User: What chemical problem does a binder face on RsmD, the 16S rRNA (guanine(966)-N(2))-methyltransferase from Hyphomicrobiales? I have a 67-residue minibinder.

Target: MRIVGGRFRGRALVTPSTNAIRPTTDRTRESLFNILAHNFPDKVEGARVLDLFAGTGALGLEALSRGARYATFVEESAEGRGLLRQNIEAFSLQGHTKILRRDACQLGIVGTMEPFDLVFADPPYGRRTGEKAFLSALQGGWLNPDALLVLEEDAEAALELDERFVVLEERNYGGTIIRLIQLKAAE

Starting binder: MTRVERLEAKLLELRKEIIAYSRERMALRSAGEDVTEVQRKLAEAMEEYRYYMRLHIQAKAEEAAAQ

Reply: The site is mostly loops, where prolines, alanines and glycines lie among charged side chains. Two binder helices have to cover small nonpolar surfaces while accommodating the charges and exposed backbone beside them. All structures and outcomes here are computed predictions, untested by experiment.

User: Call the best design so far the parent. Should I18W bind worse than the parent?

Reply: Yes, it is predicted to bind worse. Binder Ile18, on helix 1, rests against target Pro145 and Asp146. With tryptophan there, the binder cannot be placed reliably, perhaps because the indole is too bulky to fit against this loop. Ile18 stays.

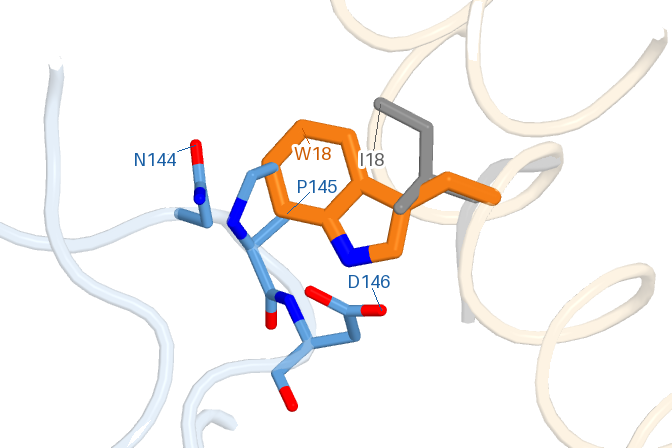
I18W is overlaid on the parent's pose near target Asn144, Pro145 and Asp146, with the old side chain gray, the new one orange and target residues blue. Here and below, any dashes link polar atoms that lie close in one sampled model; the description keeps to bonds found in a majority of the models.

User: What does M46R do to binding?

Reply: It strengthens predicted binding. Binder Met46, on helix 2, lies against target Asn144 and Pro145. Arginine keeps the Asn144 contact and trades the proline for salt bridges to target Asp117 and Asp146. A long, positive side chain probably suits this spot because it can reach both carboxylates. This design becomes the parent.

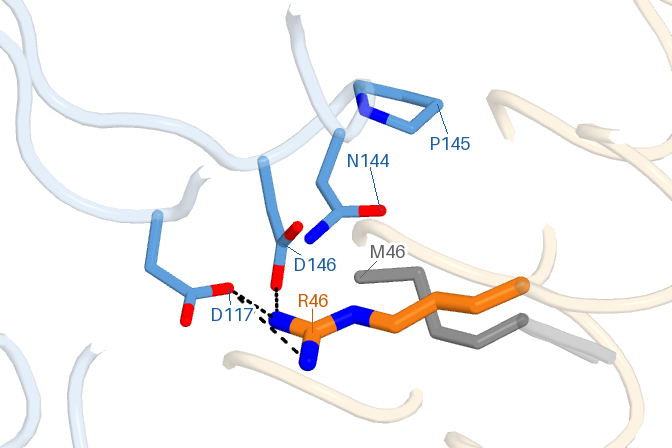
M46R is shown with target Asp117, Asn144, Pro145 and Asp146.

User: Is Y49F expected to increase affinity?

Reply: No, no change is expected. Binder Tyr49, on helix 2, sits against target Pro145, and phenylalanine does the same. Aromatic rings pair well with proline, and the hydroxyl appears to add little. The parent keeps Tyr49.

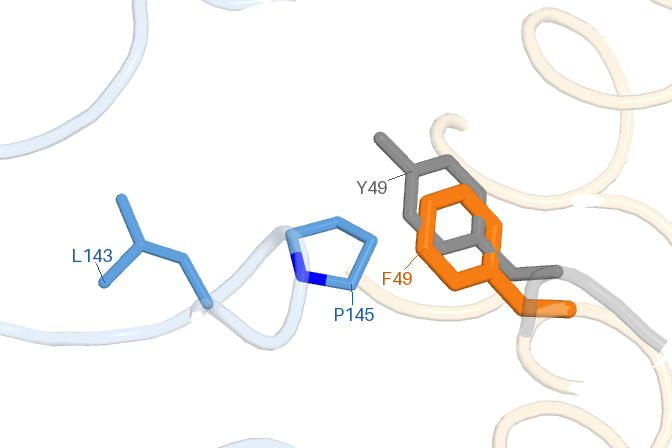
Y49F is shown with target Leu143 and Pro145.

User: Does the R54Y design bind more tightly than the parent?

Reply: No, it is predicted to bind about as tightly. Neither residue at this helix 2 position makes lasting contact with the target. Binder Arg50 gains a hydrogen bond to the backbone of target Thr112, with no evident benefit, and the mutation is left out.

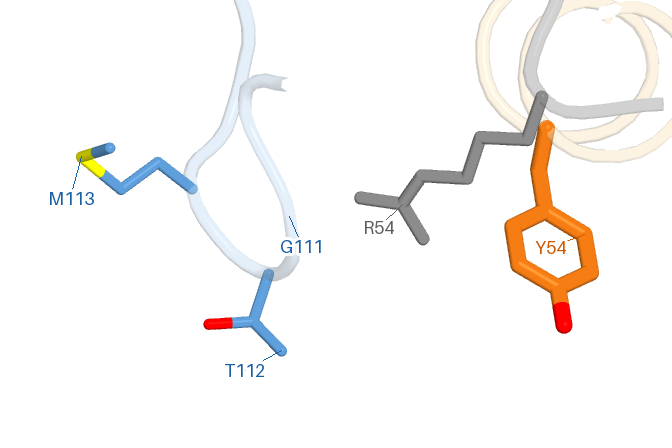
R54Y is shown with target Gly111, Thr112 and Met113.

User: Does R15I impair binding?

Reply: No, it greatly improves predicted binding. Binder Arg15, on helix 1, touches target Pro145, whereas isoleucine meets both Pro145 and Leu183. A compact hydrocarbon probably fits this nonpolar patch better than a flexible, charged chain that is costly to take out of water. Binder Arg50 also gains hydrogen bonds to the backbone of target Thr112 and Met113. R15I joins M46R in the parent.

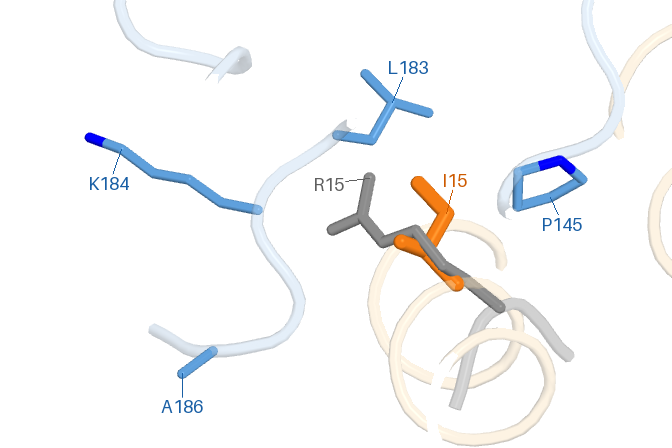
R15I is shown with target Pro145, Leu183, Lys184 and Ala186.

User: With I18W on this parent, does the binder attach better than before?

Reply: No, it is predicted to attach far less well. Binder Ile18 still lies against target Pro145 and Asp146, and tryptophan again leaves the binding arrangement uncertain. The mutations elsewhere do not seem to make room for the larger ring, so isoleucine remains.

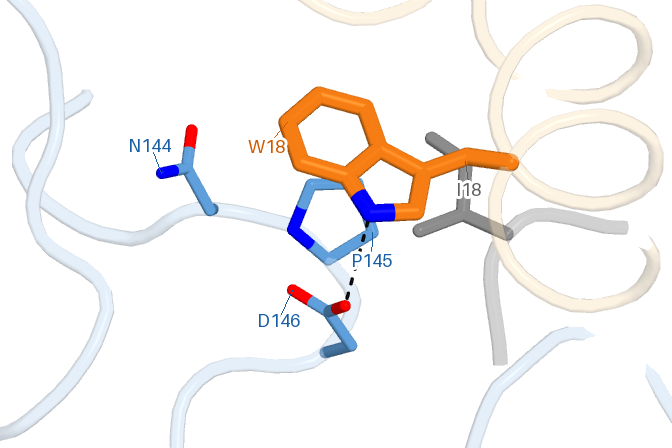
I18W is shown with target Asn144, Pro145 and Asp146.

User: Should M53D bind worse than the parent?

Reply: Yes, the prediction is far worse. Binder Met53, on helix 2, covers target Gln139 and Gly141, while aspartate finds no stable partner. Binder Ile19 also loses target Ala185, and binder Ile57 loses target Gly140. A short, charged group probably cannot replace methionine's reach and nonpolar surface. Met53 stays.

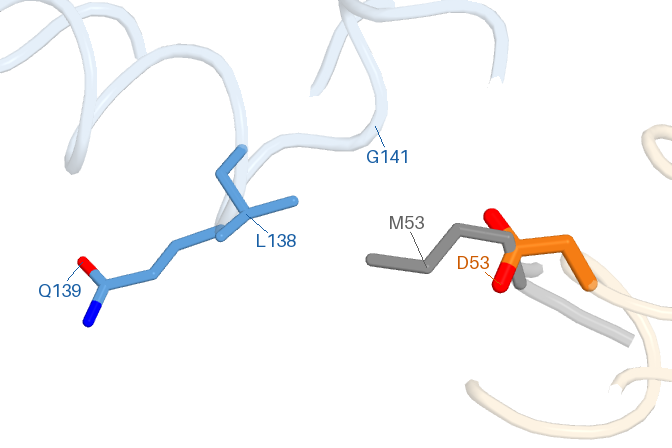
M53D is shown with target Leu138, Gln139 and Gly141.

User: What does K16T do to binding?

Reply: It strengthens modelled binding. Binder Lys16, on helix 1, only grazes Ala185, Ala186 and Glu187 at the target's C-terminus. Threonine settles against both alanines and hydrogen-bonds to the Ala186 backbone, suggesting that a short polar side chain lets this tail lie closer.

Binder Leu12 also picks up target Ala186 and binder Ile19 meets target Gln182, although binder Arg50 loses its hydrogen bond to target Thr112. The parent now carries K16T as well.

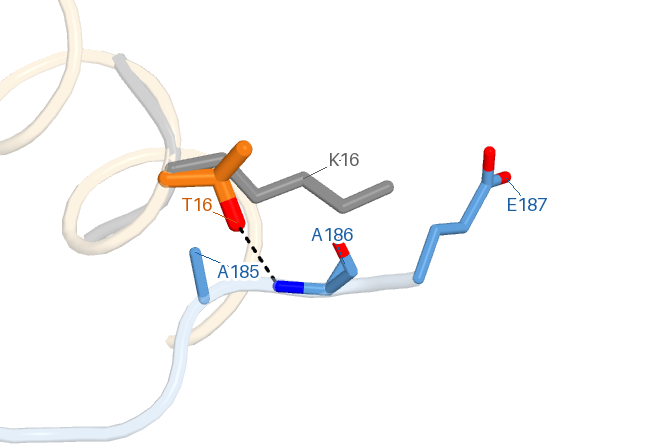
K16T is shown with target Ala185, Ala186 and Glu187.

User: Is Y49I expected to increase affinity?

Reply: No, a large decrease is expected. The ring of binder Tyr49 rests on target Pro145, and with isoleucine no dependable complex emerges. Since phenylalanine is tolerated, the position seems to need a flat aromatic face, which a branched hydrocarbon cannot supply. Tyr49 is retained.

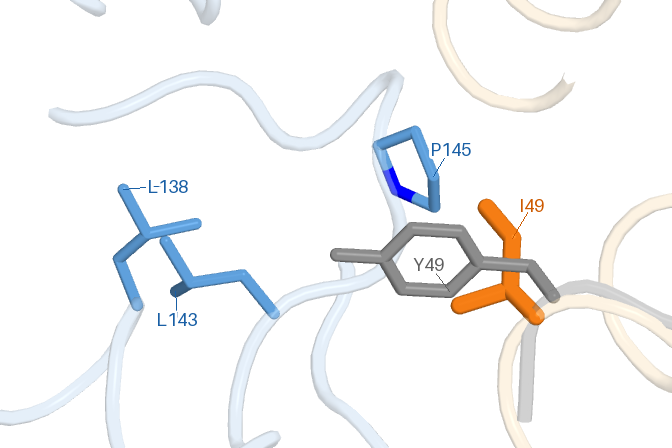
Y49I is overlaid on the parent's pose near target Leu138, Leu143 and Pro145.

User: Does R54Y make the current parent bind more tightly?

Reply: No, predicted binding is again about the same. Neither arginine nor tyrosine engages the target steadily, so the swap presumably has little to act on. It is not carried forward.

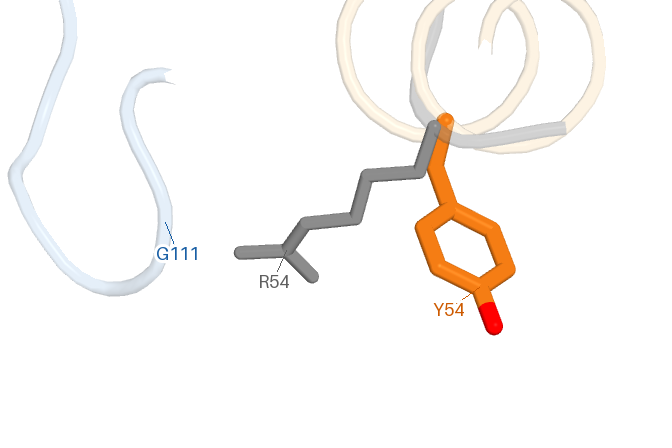
R54Y is shown with target Gly111.

User: Does R54P impair binding?

Reply: Yes, predicted binding is severely impaired. The position still has no lasting target contact, but binder Ile15 loses target Leu183, and binder Thr16 loses target Ala185 and its hydrogen bond to Ala186. Binder Arg25 also nears the like charge of target Lys43. New contacts from binder Arg29 to target Pro41 and binder Arg50 to target Thr112 do not compensate.

Proline lacks the backbone NH that a helix relies on, so it probably distorts helix 2 and shifts the wider interface. Arg54 stays.

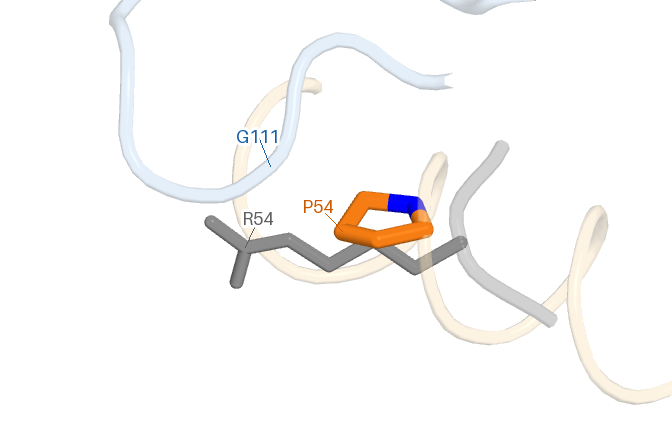
R54P is shown with target Gly111.

User: After I57M, does the binder attach better?

Reply: No, it is predicted to attach much less well. Binder Ile57, on helix 2, touches target Ile109 and Gly140, while methionine keeps only Gly140. As with R54P, binder Ile15 and Thr16 lose contacts near the target's C-terminus, binder Arg25 approaches target Lys43, and binder Arg29 meets target Pro41. Isoleucine's branched shape may help seat the whole binder, and the parent keeps it.

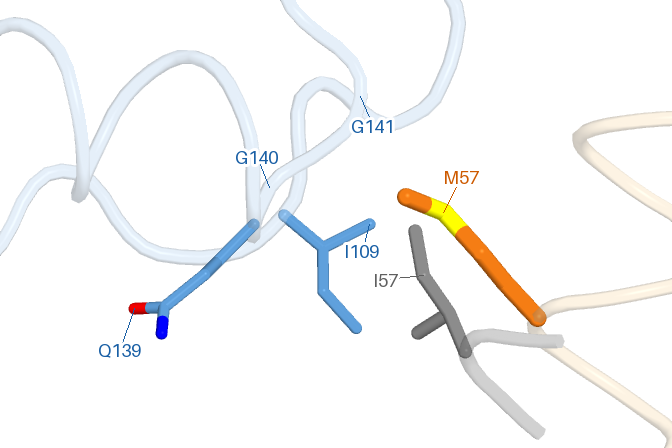
I57M is shown with target Ile109, Gln139, Gly140 and Gly141.

User: Should L12M bind worse than the parent?

Reply: No, it is expected to bind about the same. Binder Leu12, on helix 1, touches target Ala186, as does methionine, so either nonpolar chain seems adequate. An added contact between binder Ile19 and target Leu183 makes no clear difference. Leu12 stays.

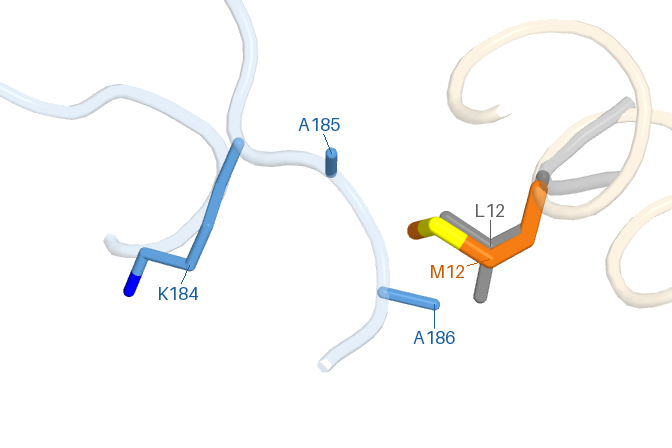
L12M is shown with target Lys184, Ala185 and Ala186.

User: What does R25D do to binding?

Reply: Nothing notable; predicted binding holds steady. Binder Arg25, on helix 1, forms a salt bridge with target Asp42, and aspartate gives it up without a replacement. The pair may be worth little in water, or binder Arg29, which also pairs with Asp42 in the parent, may suffice. The parent is unchanged.

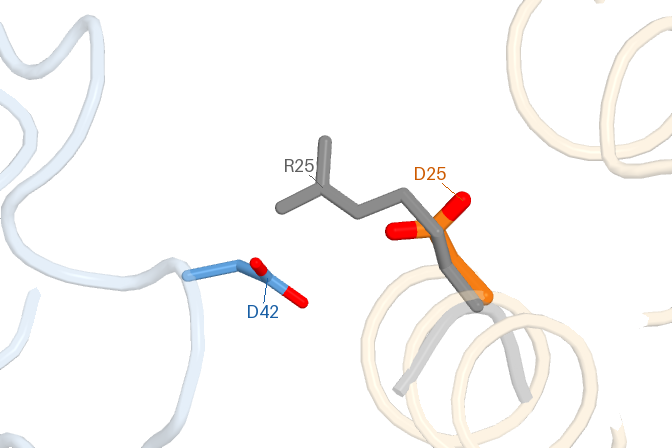
R25D is shown with target Asp42.

User: Is R50Y expected to increase affinity?

Reply: No, a large decrease is expected. Binder Arg50, on helix 2, lies along target Glu114 and Pro115. Tyrosine keeps both, adds target Met113 and hydrogen-bonds to the Thr112 backbone. However, binder Ile15 loses target Leu183, binder Thr16 loses its packing against target Ala185 and Ala186, and binder Arg25 nears target Lys43. The ring may gain its local fit by displacing helix 1. Arg50 remains.

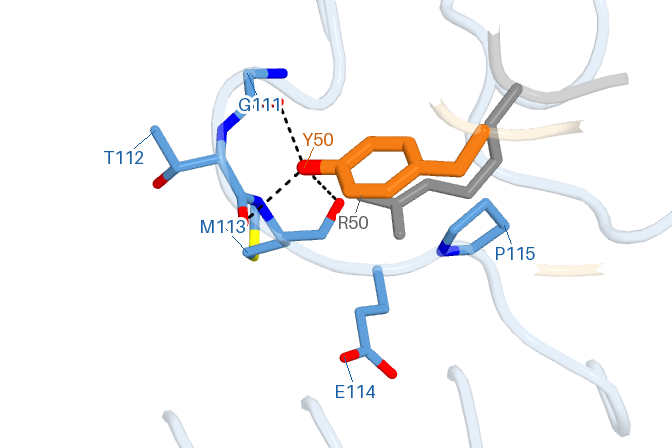
R50Y is shown with target Thr112, Met113, Glu114 and Pro115.

User: Does the R50K design bind more tightly than the parent?

Reply: No, about as tightly in the prediction. Lysine keeps arginine's contact with target Pro115 and forms a salt bridge with target Glu114. Either flexible, positive side chain seems to suit this acidic spot, and the mutation is not adopted.

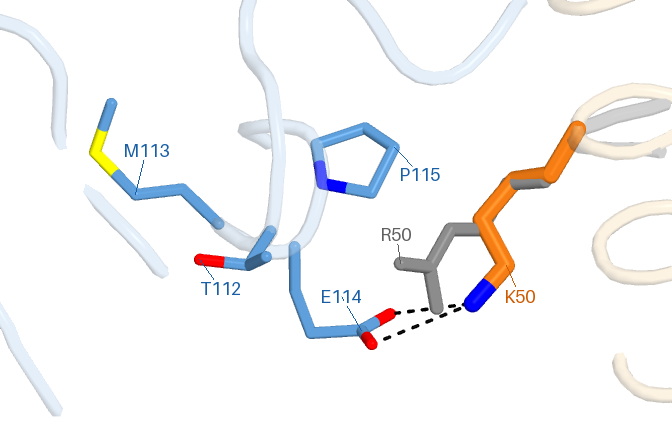
R50K is shown with target Thr112, Met113, Glu114 and Pro115.

User: Does R25K impair binding?

Reply: No, predicted binding is left intact. The salt bridge from binder Arg25 to target Asp42 dwindles to a glancing contact with lysine. Like R25D, this suggests that the bridge is dispensable. The parent keeps Arg25.

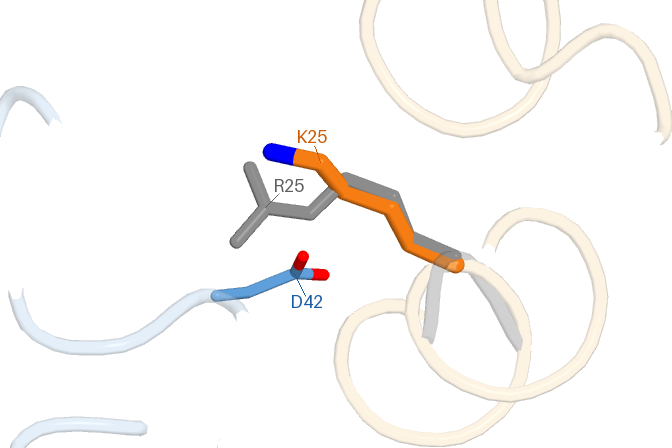
R25K is shown with target Asp42.

User: Which design ranks best overall?

Reply: The one combining R15I, K16T and M46R. It is predicted to bind far better than the start, and its interface is modelled with confidence.

Its sequence: MTRVERLEAKLLELITEIIAYSRERMALRSAGEDVTEVQRKLAEAREEYRYYMRLHIQAKAEEAAAQ

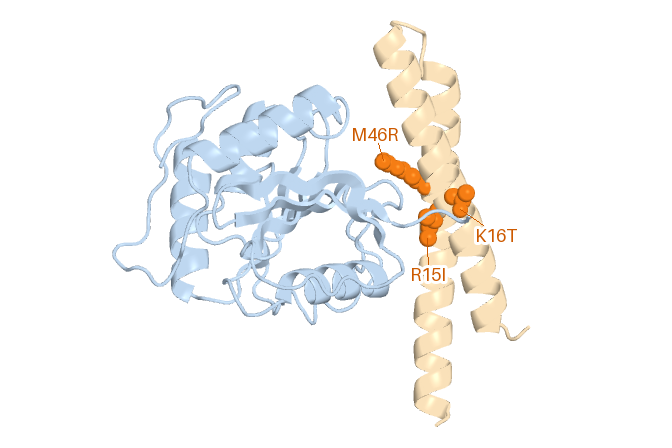
The whole complex shows the target in pale blue and the binder in pale orange, with the R15I, K16T and M46R side chains as orange spheres.

User: What does this target want from a binder?

Reply: The predictions favor close nonpolar packing around target Pro145, supplied by binder Ile15, Ile18 and a tyrosine or phenylalanine at 49. Beside that patch, they favor binder Arg46 for target Asp117 and Asp146, and binder Thr16 for the target's C-terminal alanines and backbone. Along helix 2, they prefer arginine or lysine at 50, with Met53 and Ile57 covering the target around Ile109 and Gln139 to Gly141.

Binder positions 12 and 25 tolerate the mutations tried, and 54 accepts tyrosine. The predictions argue against tryptophan at 18, losing the ring at 49, tyrosine at 50, aspartate at 53, methionine at 57, and proline at 54, even though that side chain is off the interface. Above all, they favor side chains that fit locally while leaving both helices seated on the target.